# Designing a nanobody against a bacterial MaoC-like protein

A lysine in a surface loop is the landmark of this site on a bacterial MaoC-like domain-containing protein. It offers a binder a positive charge, a long side chain to lean against and a backbone open to hydrogen bonding.

Target sequence: MILKHWPGRTITEAADHLFCLLIGNHHPLHLDSNYAATTQFGRPVVVGNLVFETIFGMSVSDVSGKALANLAIRSIEFLNPTFHGDTVYAHTEVLKKRHSTSKLDRGIVEVRTTGTNQRAEKVCVFERAVMVPCRNGL

Starting nanobody (VHH): QVQLVESGGGLVQAGGSLRLSCAASGSSSNLDSMGWYRQAPGKERELVAAIHLIFGLPYYADSVKGRFTISRDNAKNTVYLQMNSLKPEDTAVYYCAADTLRSLYPYWGQGTQVTVSS

Co-folded model of the target and the binder:
């Protein structure tokens, strides 16, 4: 089962710089175009955690809009770099569903969310478990 | 494992057309994206066109916009690159690439030569 998250999200320089200020990540790779020009990327790279949080947020209404709790993020893989002006798209595969062992009116859903850019390259993949209300209390 | 087989390359005069195809086979039917890259001698491999199979969104490099069209045959797990108005600078080895839903890195084909004579 594949959930397509709409719409795509363009990550702007302003968003990346605001994120850097918000979390205190001032690494010159994200903020200093002159420094970034000396790297193998040749220009500033969007903070990987911003890419992750963007595709997480894009998934919320389809995956976890009625979630009771986020239980775990099991892995985050950062793949291709993201640059200012890139657009990300996200989709989620449901891996498994089960009843909570401690609460009968709840289930646990495990999912994998994949972010891709406008070039169809994967930029981030992560897995998580969320607690959701059970239908029928089974 | 996914195997990619390109076909349709060859020699063509400038202004002419070619249609490349890439057939995906193997144990995976869950393709996420497919695309075409090219590499001319002494140059780096560059992305030419790609298609998000999940979203159905095509991408084109600026150098080929309006001349090249990427398309998909869902029944055959095959992607096509229609190359019109070919120029000598389009001369390269063209590689098919594909991701599956679960792959972290793309699978690559062996490449097909496209040569555009003036």
């Amino acid at each position: 089962m594949i959930l397509k998250h709409w719409p795509g999200r363009t990550i702007t320089e302003a968003a990346d710089h605001l994120f850097c200020l918000l979390i205190g990540n001032h690494h010159p790779l994200h903020l200093d175009s002159n420094y970034a020009a000396t790297t193998q990327f040749g220009r500033p790279v969007v903070v990987g955690n911003l890419v992750f949080e963007t595709i997480f947020g894009m998934s919320v209404s389809d995956v976890s809009g009625k979630a009771l709790a986020n239980l775990a993020i099991r892995s985050i893989e950062f793949l291709n770099p993201t640059f200012h002006g890139d657009t990300v798209y996200a989709h989620t595969e449901v891996l498994k569903k089960r009843h909570s062992t401690s609460k009968l009116d709840r289930g646990i859903v495990e999912v994998r969310t994949t972010g891709t850019n406008q070039r169809a390259e994967k930029v981030c993949v992560f897995e998580r478990a969320v607690m959701v209300p059970c239908r029928n209390g089974l | 494992q996914v195997q990619l087989v390109e076909s349709g390359g060859g020699l063509v005069q400038a202004g002419g057309s070619l249609r490349l195809s890439c057939a995906a086979s193997g144990s995976s039917s869950n393709l996420d994206s497919m695309g075409w890259y090219r590499q001319a001698p002494g140059k780096e491999r560059e992305l030419v066109a790609a298609i998000h199979l999940i979203f159905g969104l095509p991408y084109y490099a600026d150098s080929v916009k309006g001349r090249f069209t990427i398309s998909r045959d869902n029944a055959k797990n095959t992607v096509y690159l229609q190359m019109n108005s070919l120029k000598p600078e389009d001369t390269a080895v063209y590689y098919c690439a594909a991701d599956t839903l679960r792959s972290l890195y793309p699978y690559w084909g062996q490449g097909t030569q496209v040569t555009v004579s003036s």

Residues are numbered sequentially along each chain, without an antibody numbering scheme. All structures here are models, and the effects on binding are predicted from them rather than measured.

That lysine is the target's Lys122. At the start, the binder's CDR1 and CDR3 loops meet it, while CDR2 reaches from the neighbouring target residues Asn117 to Ala120 across to strands carrying Lys4, Tyr89 and His91. Each design modifies the current lead, meaning the best so far, and only improvements are carried forward.

## F55H

Problem: The binder's Phe55, in CDR2, rests against target residues Lys4, Tyr89, Ala90 and His91. What happens with histidine here?

Solution: The change is predicted to improve binding, and this design becomes the current lead. His55 keeps these contacts except His91, while the binder's His52 gains contact with target Tyr89 and its Ile54 with target Ile2. A smaller, polar ring may suit this partly polar surface.

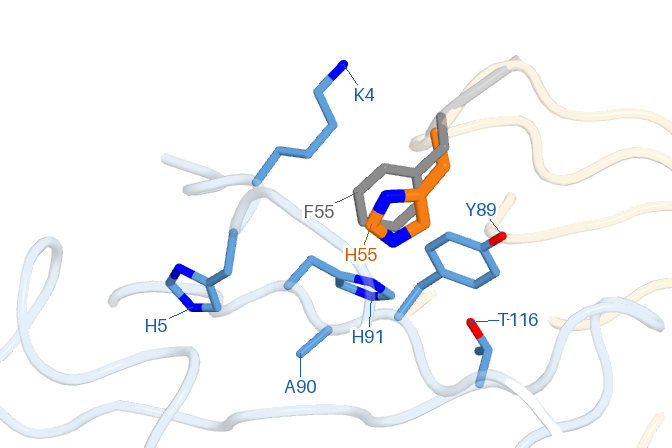
F55H, with the old side chain in gray, the new one in orange, and target Lys4, Tyr89, Ala90 and His91 in blue. Here and below, any dashes link polar atoms that lie close in one sampled model; some don't hold up in repeat predictions, and the text doesn't count them.

## H55Y

Problem: The binder's His55 now touches target Lys4, Tyr89 and Ala90. How does tyrosine compare?

Solution: The modelled interface deteriorates, so histidine stays. Tyr55 hydrogen-bonds to the backbone of target His5 and Ala90, but the binder's Leu101 loses its backbone bond to Lys122. Accommodating the longer ring may shift the binder at a cost elsewhere.

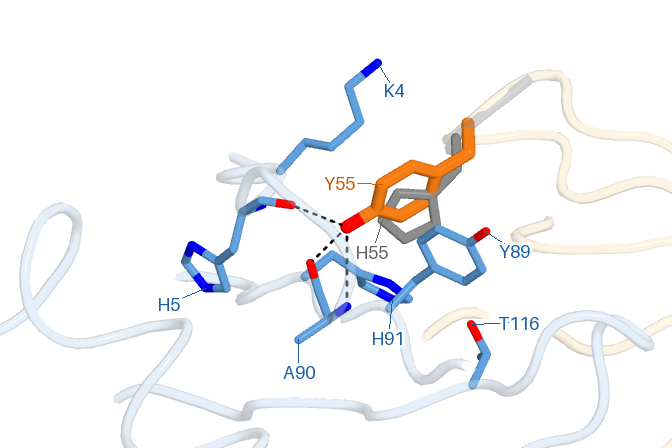
H55Y beside target Lys4, His5, Tyr89 and Ala90.

## H52Q/T100K

Problem: In CDR2, His52 touches target Tyr89 and Ala120 and hydrogen-bonds to the backbone of Asn117 and Ala120. In CDR3, Thr100 makes a backbone bond to target Lys122. What if they become glutamine and lysine?

Solution: The pair is predicted to impair binding severely and is dropped. The model finds no reliable placement for the binder, so neither change can be singled out.

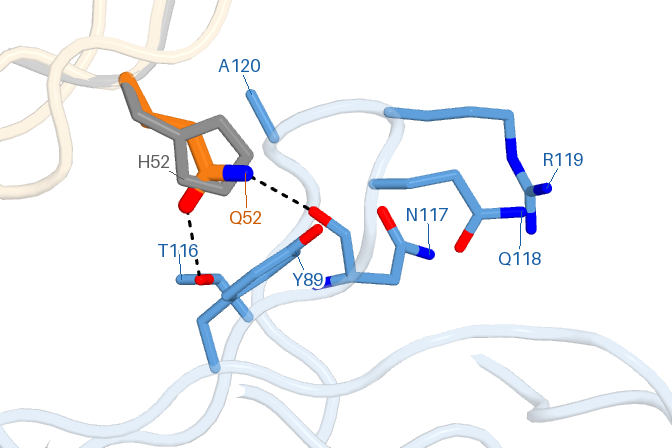
H52Q near target Tyr89, Asn117 and Ala120.

## D32E

Problem: Asp32, in CDR1, hydrogen-bonds to target His91 and lies against Lys122 in a salt bridge. Does a longer acid matter?

Solution: Predicted binding is about the same, and Asp32 stays. Glu32 preserves the hydrogen bond and salt bridge, which probably explains the tolerance, although the binder's Ser33 and His52 lose bonds to the target backbone.

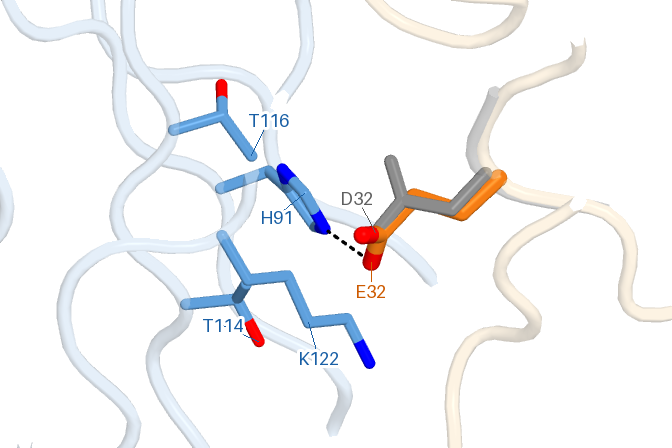
D32E with target His91 and Lys122.

## H52F

Problem: The binder's His52 touches target Tyr89 and bonds to the backbone of Asn117 and Ala120. What does phenylalanine do in its place?

Solution: The modelled interface deteriorates sharply, and the change is discarded. No dependable pose emerges. A likely reason is that the phenyl ring is larger and cannot form histidine's hydrogen bonds.

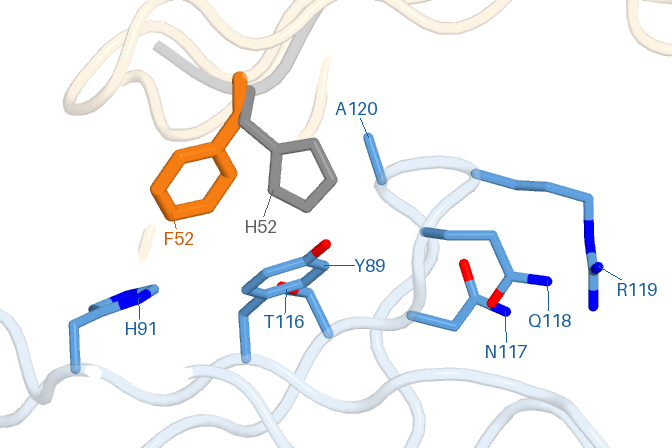
H52F laid onto the earlier design's pose, near target Tyr89, Asn117 and Ala120.

## D99Q

Problem: Asp99, in CDR3, lies against target Lys122. What follows from swapping it for neutral glutamine?

Solution: The modelled interface holds steady, leaving the current lead in place. Gln99 touches the same lysine, suggesting that negative charge contributes little at this position.

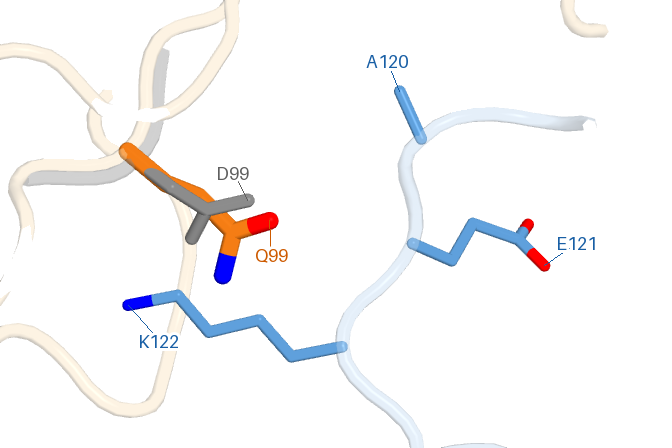
D99Q beside target Ala120, Glu121 and Lys122.

## D99Y/S103A

Problem: Within CDR3, Asp99 touches target Lys122 and Ser103 makes a backbone hydrogen bond to it. How do tyrosine and alanine fare in their places?

Solution: Together they are predicted to improve binding, and both enter the current lead. Tyr99 lies along target Glu121 and Lys122 and hydrogen-bonds to Asn80, while Ala103 retains the backbone bond. Tyrosine's reach is a plausible contributor, but this design does not separate the changes.

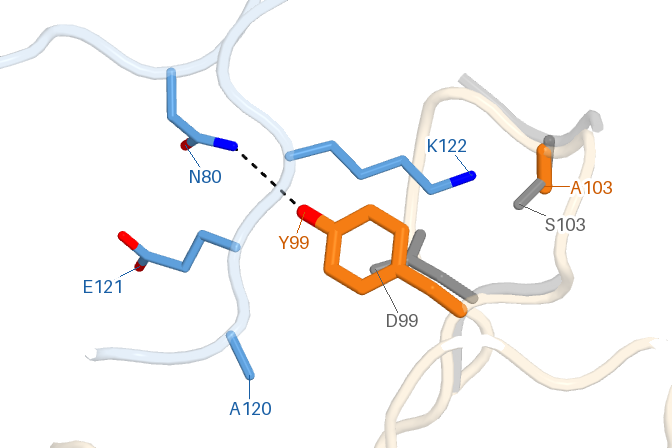
D99Y/S103A with target Asn80, Glu121 and Lys122.

## L53I

Problem: Leu53, in CDR2, has no lasting contact with the target. What is the effect of isoleucine?

Solution: Predicted binding hardly moves, so leucine remains. Ile53 also stays clear of the target. The binder's His52 gains contact with target Gln118 and its His55 a hydrogen bond to target His91, without evident benefit.

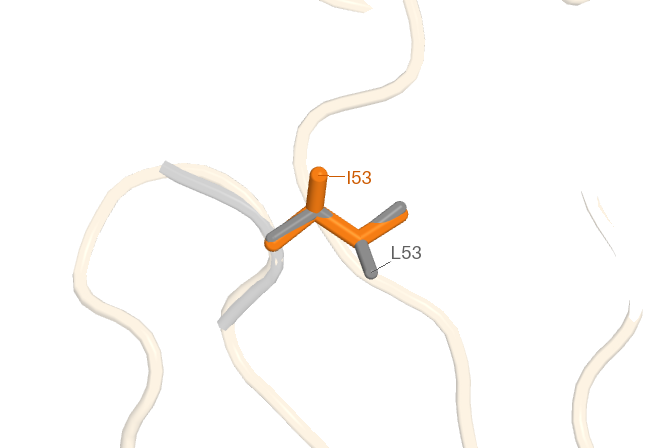
L53I, with no target residue close enough to draw.

## A103Q

Problem: The binder's Ala103 meets target Lys122 through a backbone hydrogen bond. What happens with glutamine?

Solution: This change is predicted to impair binding, and alanine is kept. The backbone bond survives, but the binder's Asp32 loses its salt bridge to Lys122. The longer side chain may disturb the arrangement around that lysine.

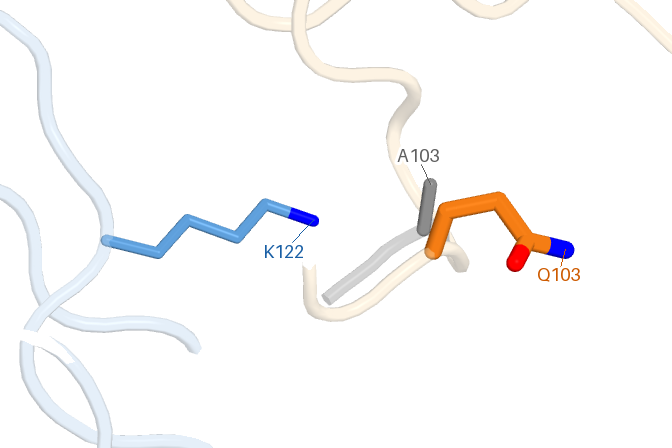
A103Q next to target Lys122.

## Y99I

Problem: The binder's Tyr99 bonds to target Asn80 and covers Glu121 and Lys122. How does isoleucine compare?

Solution: The modelled interface deteriorates, so Tyr99 stays. Ile99 touches only Lys122, and the binder's Leu104 loses target Glu77 and Val125. A short, branched side chain probably cannot span the target's loops as tyrosine does, and may also unsettle CDR3.

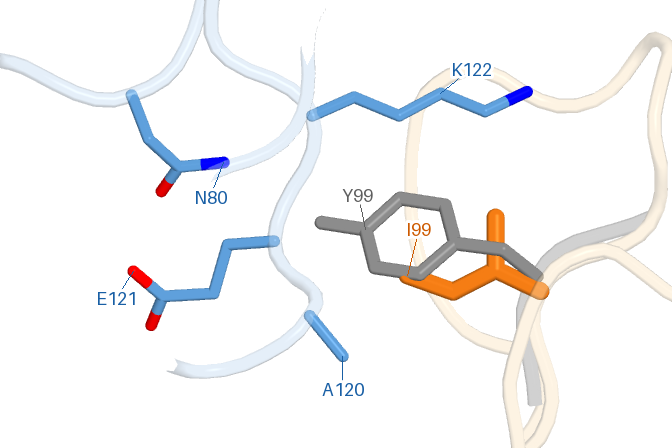
Y99I near target Asn80, Glu121 and Lys122.

## H52T/L101Y

Problem: The binder's His52 touches target Tyr89 and Ala120 and bonds to Thr116 and the Asn117 backbone. Leu101, in CDR3, touches target Ile2 and makes a backbone bond to Lys122. What do threonine and tyrosine do here?

Solution: They are predicted to impair binding greatly, and neither is kept. Thr52 retains only the Ala120 contact. Tyr101 adds contact with target His91, while the binder's Asp32 loses its hydrogen bond to that residue. Threonine may be too short, tyrosine may crowd Asp32, or both.

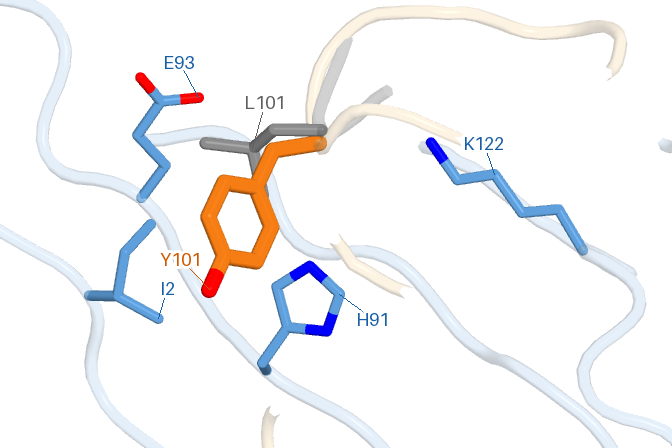
L101Y among target Ile2, His91, Glu93 and Lys122.

## Y105F

Problem: Tyr105, in CDR3, rests on target Leu79. Does removing its hydroxyl matter?

Solution: The modelled interface is essentially unchanged, and the current lead stands. Phe105 also rests on Leu79, so the ring appears sufficient for this hydrophobic contact.

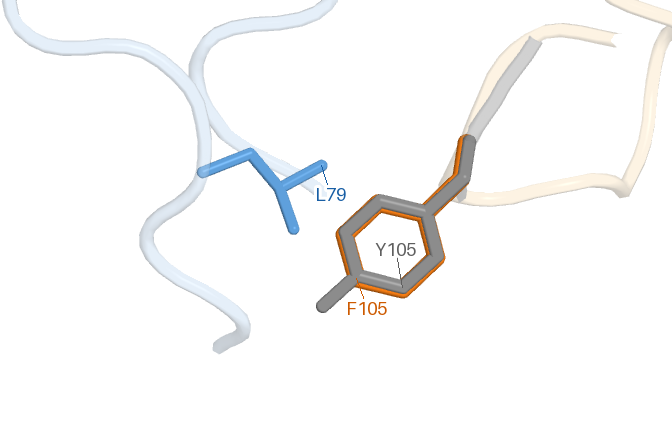
Y105F beside target Leu79.

## L57F

Problem: Leu57, in CDR2, sits against target Tyr89. What follows when it becomes phenylalanine?

Solution: The modelled interface improves, and Phe57 joins the current lead. It still meets Tyr89, while the binder's His52 now touches target Gln118 and bonds to its backbone. An aromatic partner may fit Tyr89 better and help seat CDR2 against the target loop.

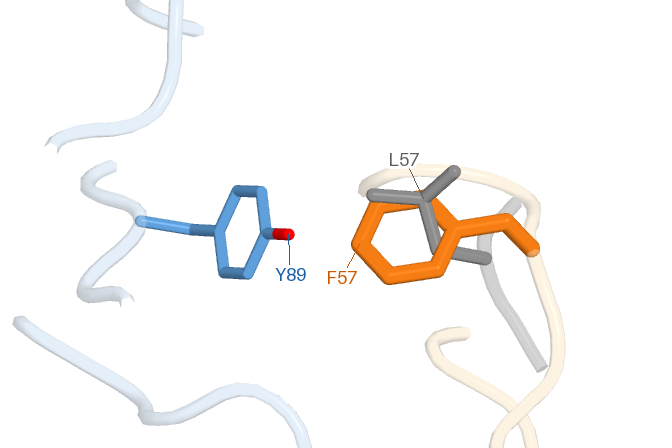
L57F beside target Tyr89.

## N30S

Problem: Asn30, in CDR1, makes no persistent target contact. How does serine fare?

Solution: Predicted binding stays level, and the change is not adopted. Ser30 likewise finds no steady partner, consistent with a position outside the interface.

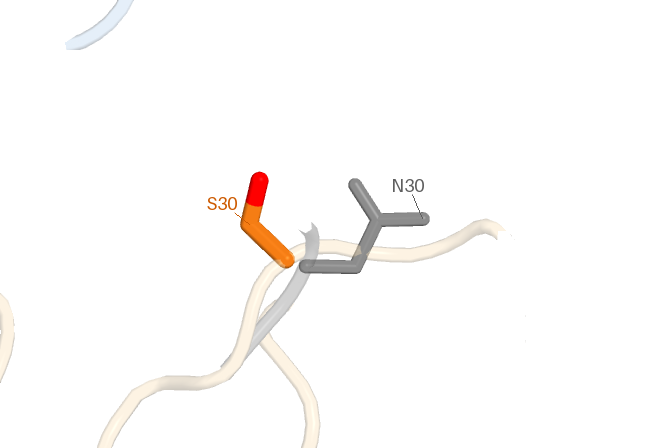
N30S, with no target residue near enough to show.

## H52Y

Problem: The binder's His52 now bonds to the backbone of target Asn117 and Gln118 and touches Gln118 and Ala120. What does tyrosine do here?

Solution: The modelled interface deteriorates badly, so His52 remains. Tyr52 instead meets target Tyr89, Thr116 and His91, hydrogen-bonding to the last. The binder's Asp32 loses its own bond to His91, and His55 loses target Tyr89 and Ala90. The larger ring seems unable to fit histidine's niche, displacing its neighbours instead.

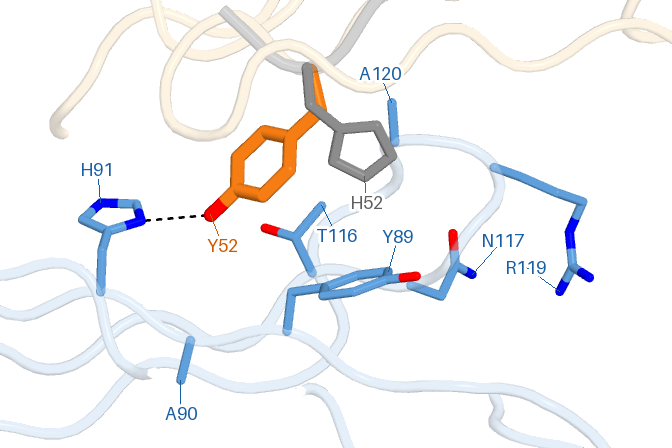
H52Y among target Tyr89, His91, Thr116 and Asn117.

## D32R

Problem: The binder's Asp32 bonds to target His91 and forms a salt bridge with Lys122. What happens with arginine?

Solution: The change is predicted to impair binding severely and is rejected. The binder cannot be placed with confidence, plausibly because a bulky positive side chain now faces the positive lysine.

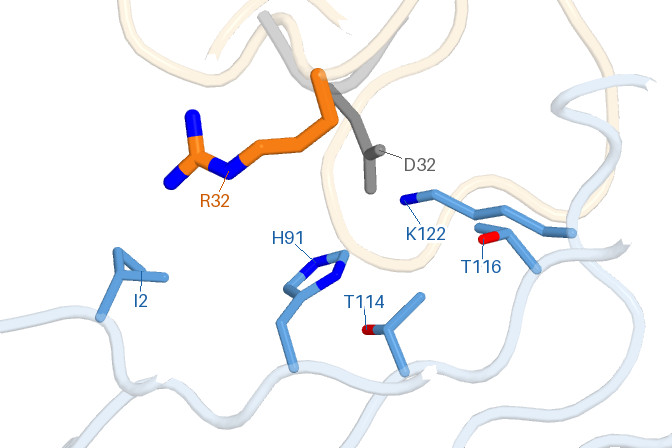
D32R laid onto the earlier design's pose, near target His91 and Lys122.

## L53I alongside Phe57

Problem: The binder's Leu53 still lacks a steady target contact. Does isoleucine behave differently with Phe57 present?

Solution: Predicted binding is again about the same, and leucine stays. Ile53 gains no lasting contact. The binder's His52 loses its bond to the target Asn117 backbone, so that bond alone appears dispensable.

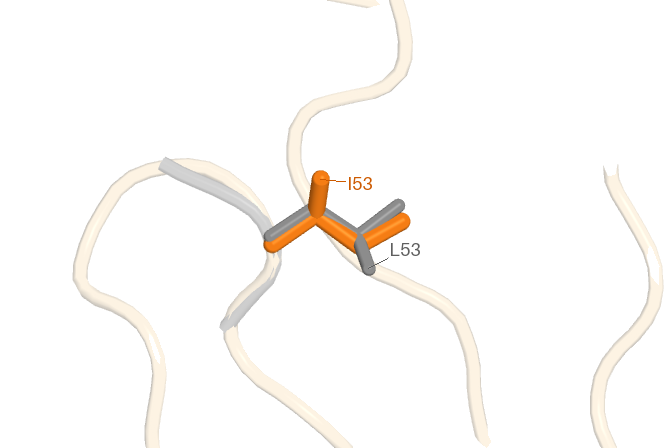
L53I, with no target residue within drawing range.

## H55D

Problem: The binder's His55 now lies against target Tyr89, Ala90 and His91. How does aspartate compare?

Solution: It is predicted to impair binding greatly, and histidine is retained. Asp55 forms a salt bridge with target Lys4 but gives up the ring's contacts. The binder's Phe57 also leaves Tyr89, and its His52 and Tyr99 lose bonds to the target backbone. The new charge pair apparently cannot replace a ring lying on the strand.

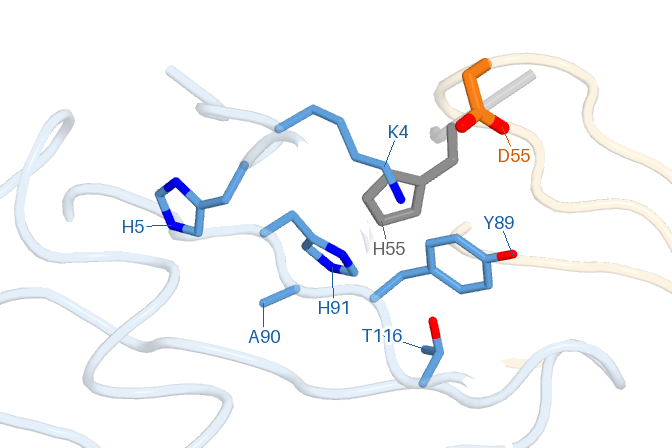
H55D near target Lys4, Tyr89, Ala90 and His91.

## F55H/L57F/D99Y/S103A

The best design overall carries these four changes, which together are predicted to improve binding greatly over the start. Its interface is modelled with confidence.

Final sequence: QVQLVESGGGLVQAGGSLRLSCAASGSSSNLDSMGWYRQAPGKERELVAAIHLIHGFPYYADSVKGRFTISRDNAKNTVYLQMNSLKPEDTAVYYCAAYTLRALYPYWGQGTQVTVSS

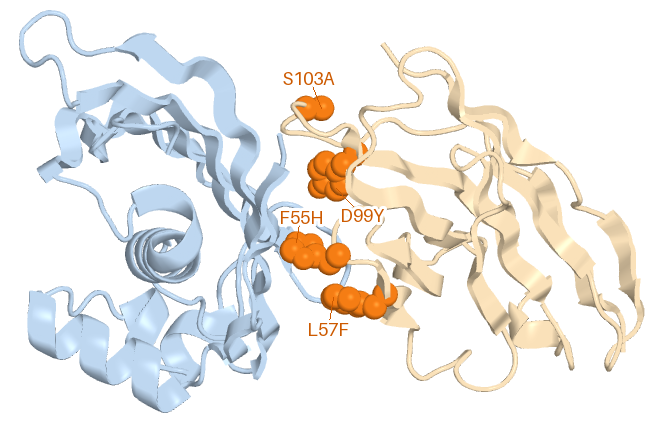
The final complex, with the target in pale blue, the binder in pale orange and the side chains that differ from the start as orange spheres.

## What this target wants from a binder

The predictions favor a binder that surrounds target Lys122. Binder position 32 supplies an acid, either aspartate or glutamate, while CDR3 positions 100, 101 and 103 supply backbone hydrogen bonds. Tyrosine at 99, reaching target Asn80, is favored in combination with a small alanine at 103. At 105, tyrosine and phenylalanine serve about equally against target Leu79.

In CDR2, the models prefer compact, polar rings at 52 and 55: one histidine bonds to the target loop's backbone, and the other lies on the strand from Tyr89 to His91. Phenylalanine at binder position 57 is preferred over leucine against target Tyr89.

The predictions argue against larger rings at binder positions 52 and 55, aspartate at 55, arginine at 32, isoleucine at 99 and glutamine at 103. Conservative changes at 30 and 53 offer little. In these models, a new hydrogen bond or salt bridge is a poor trade when it disrupts the contacts that already seat the binder.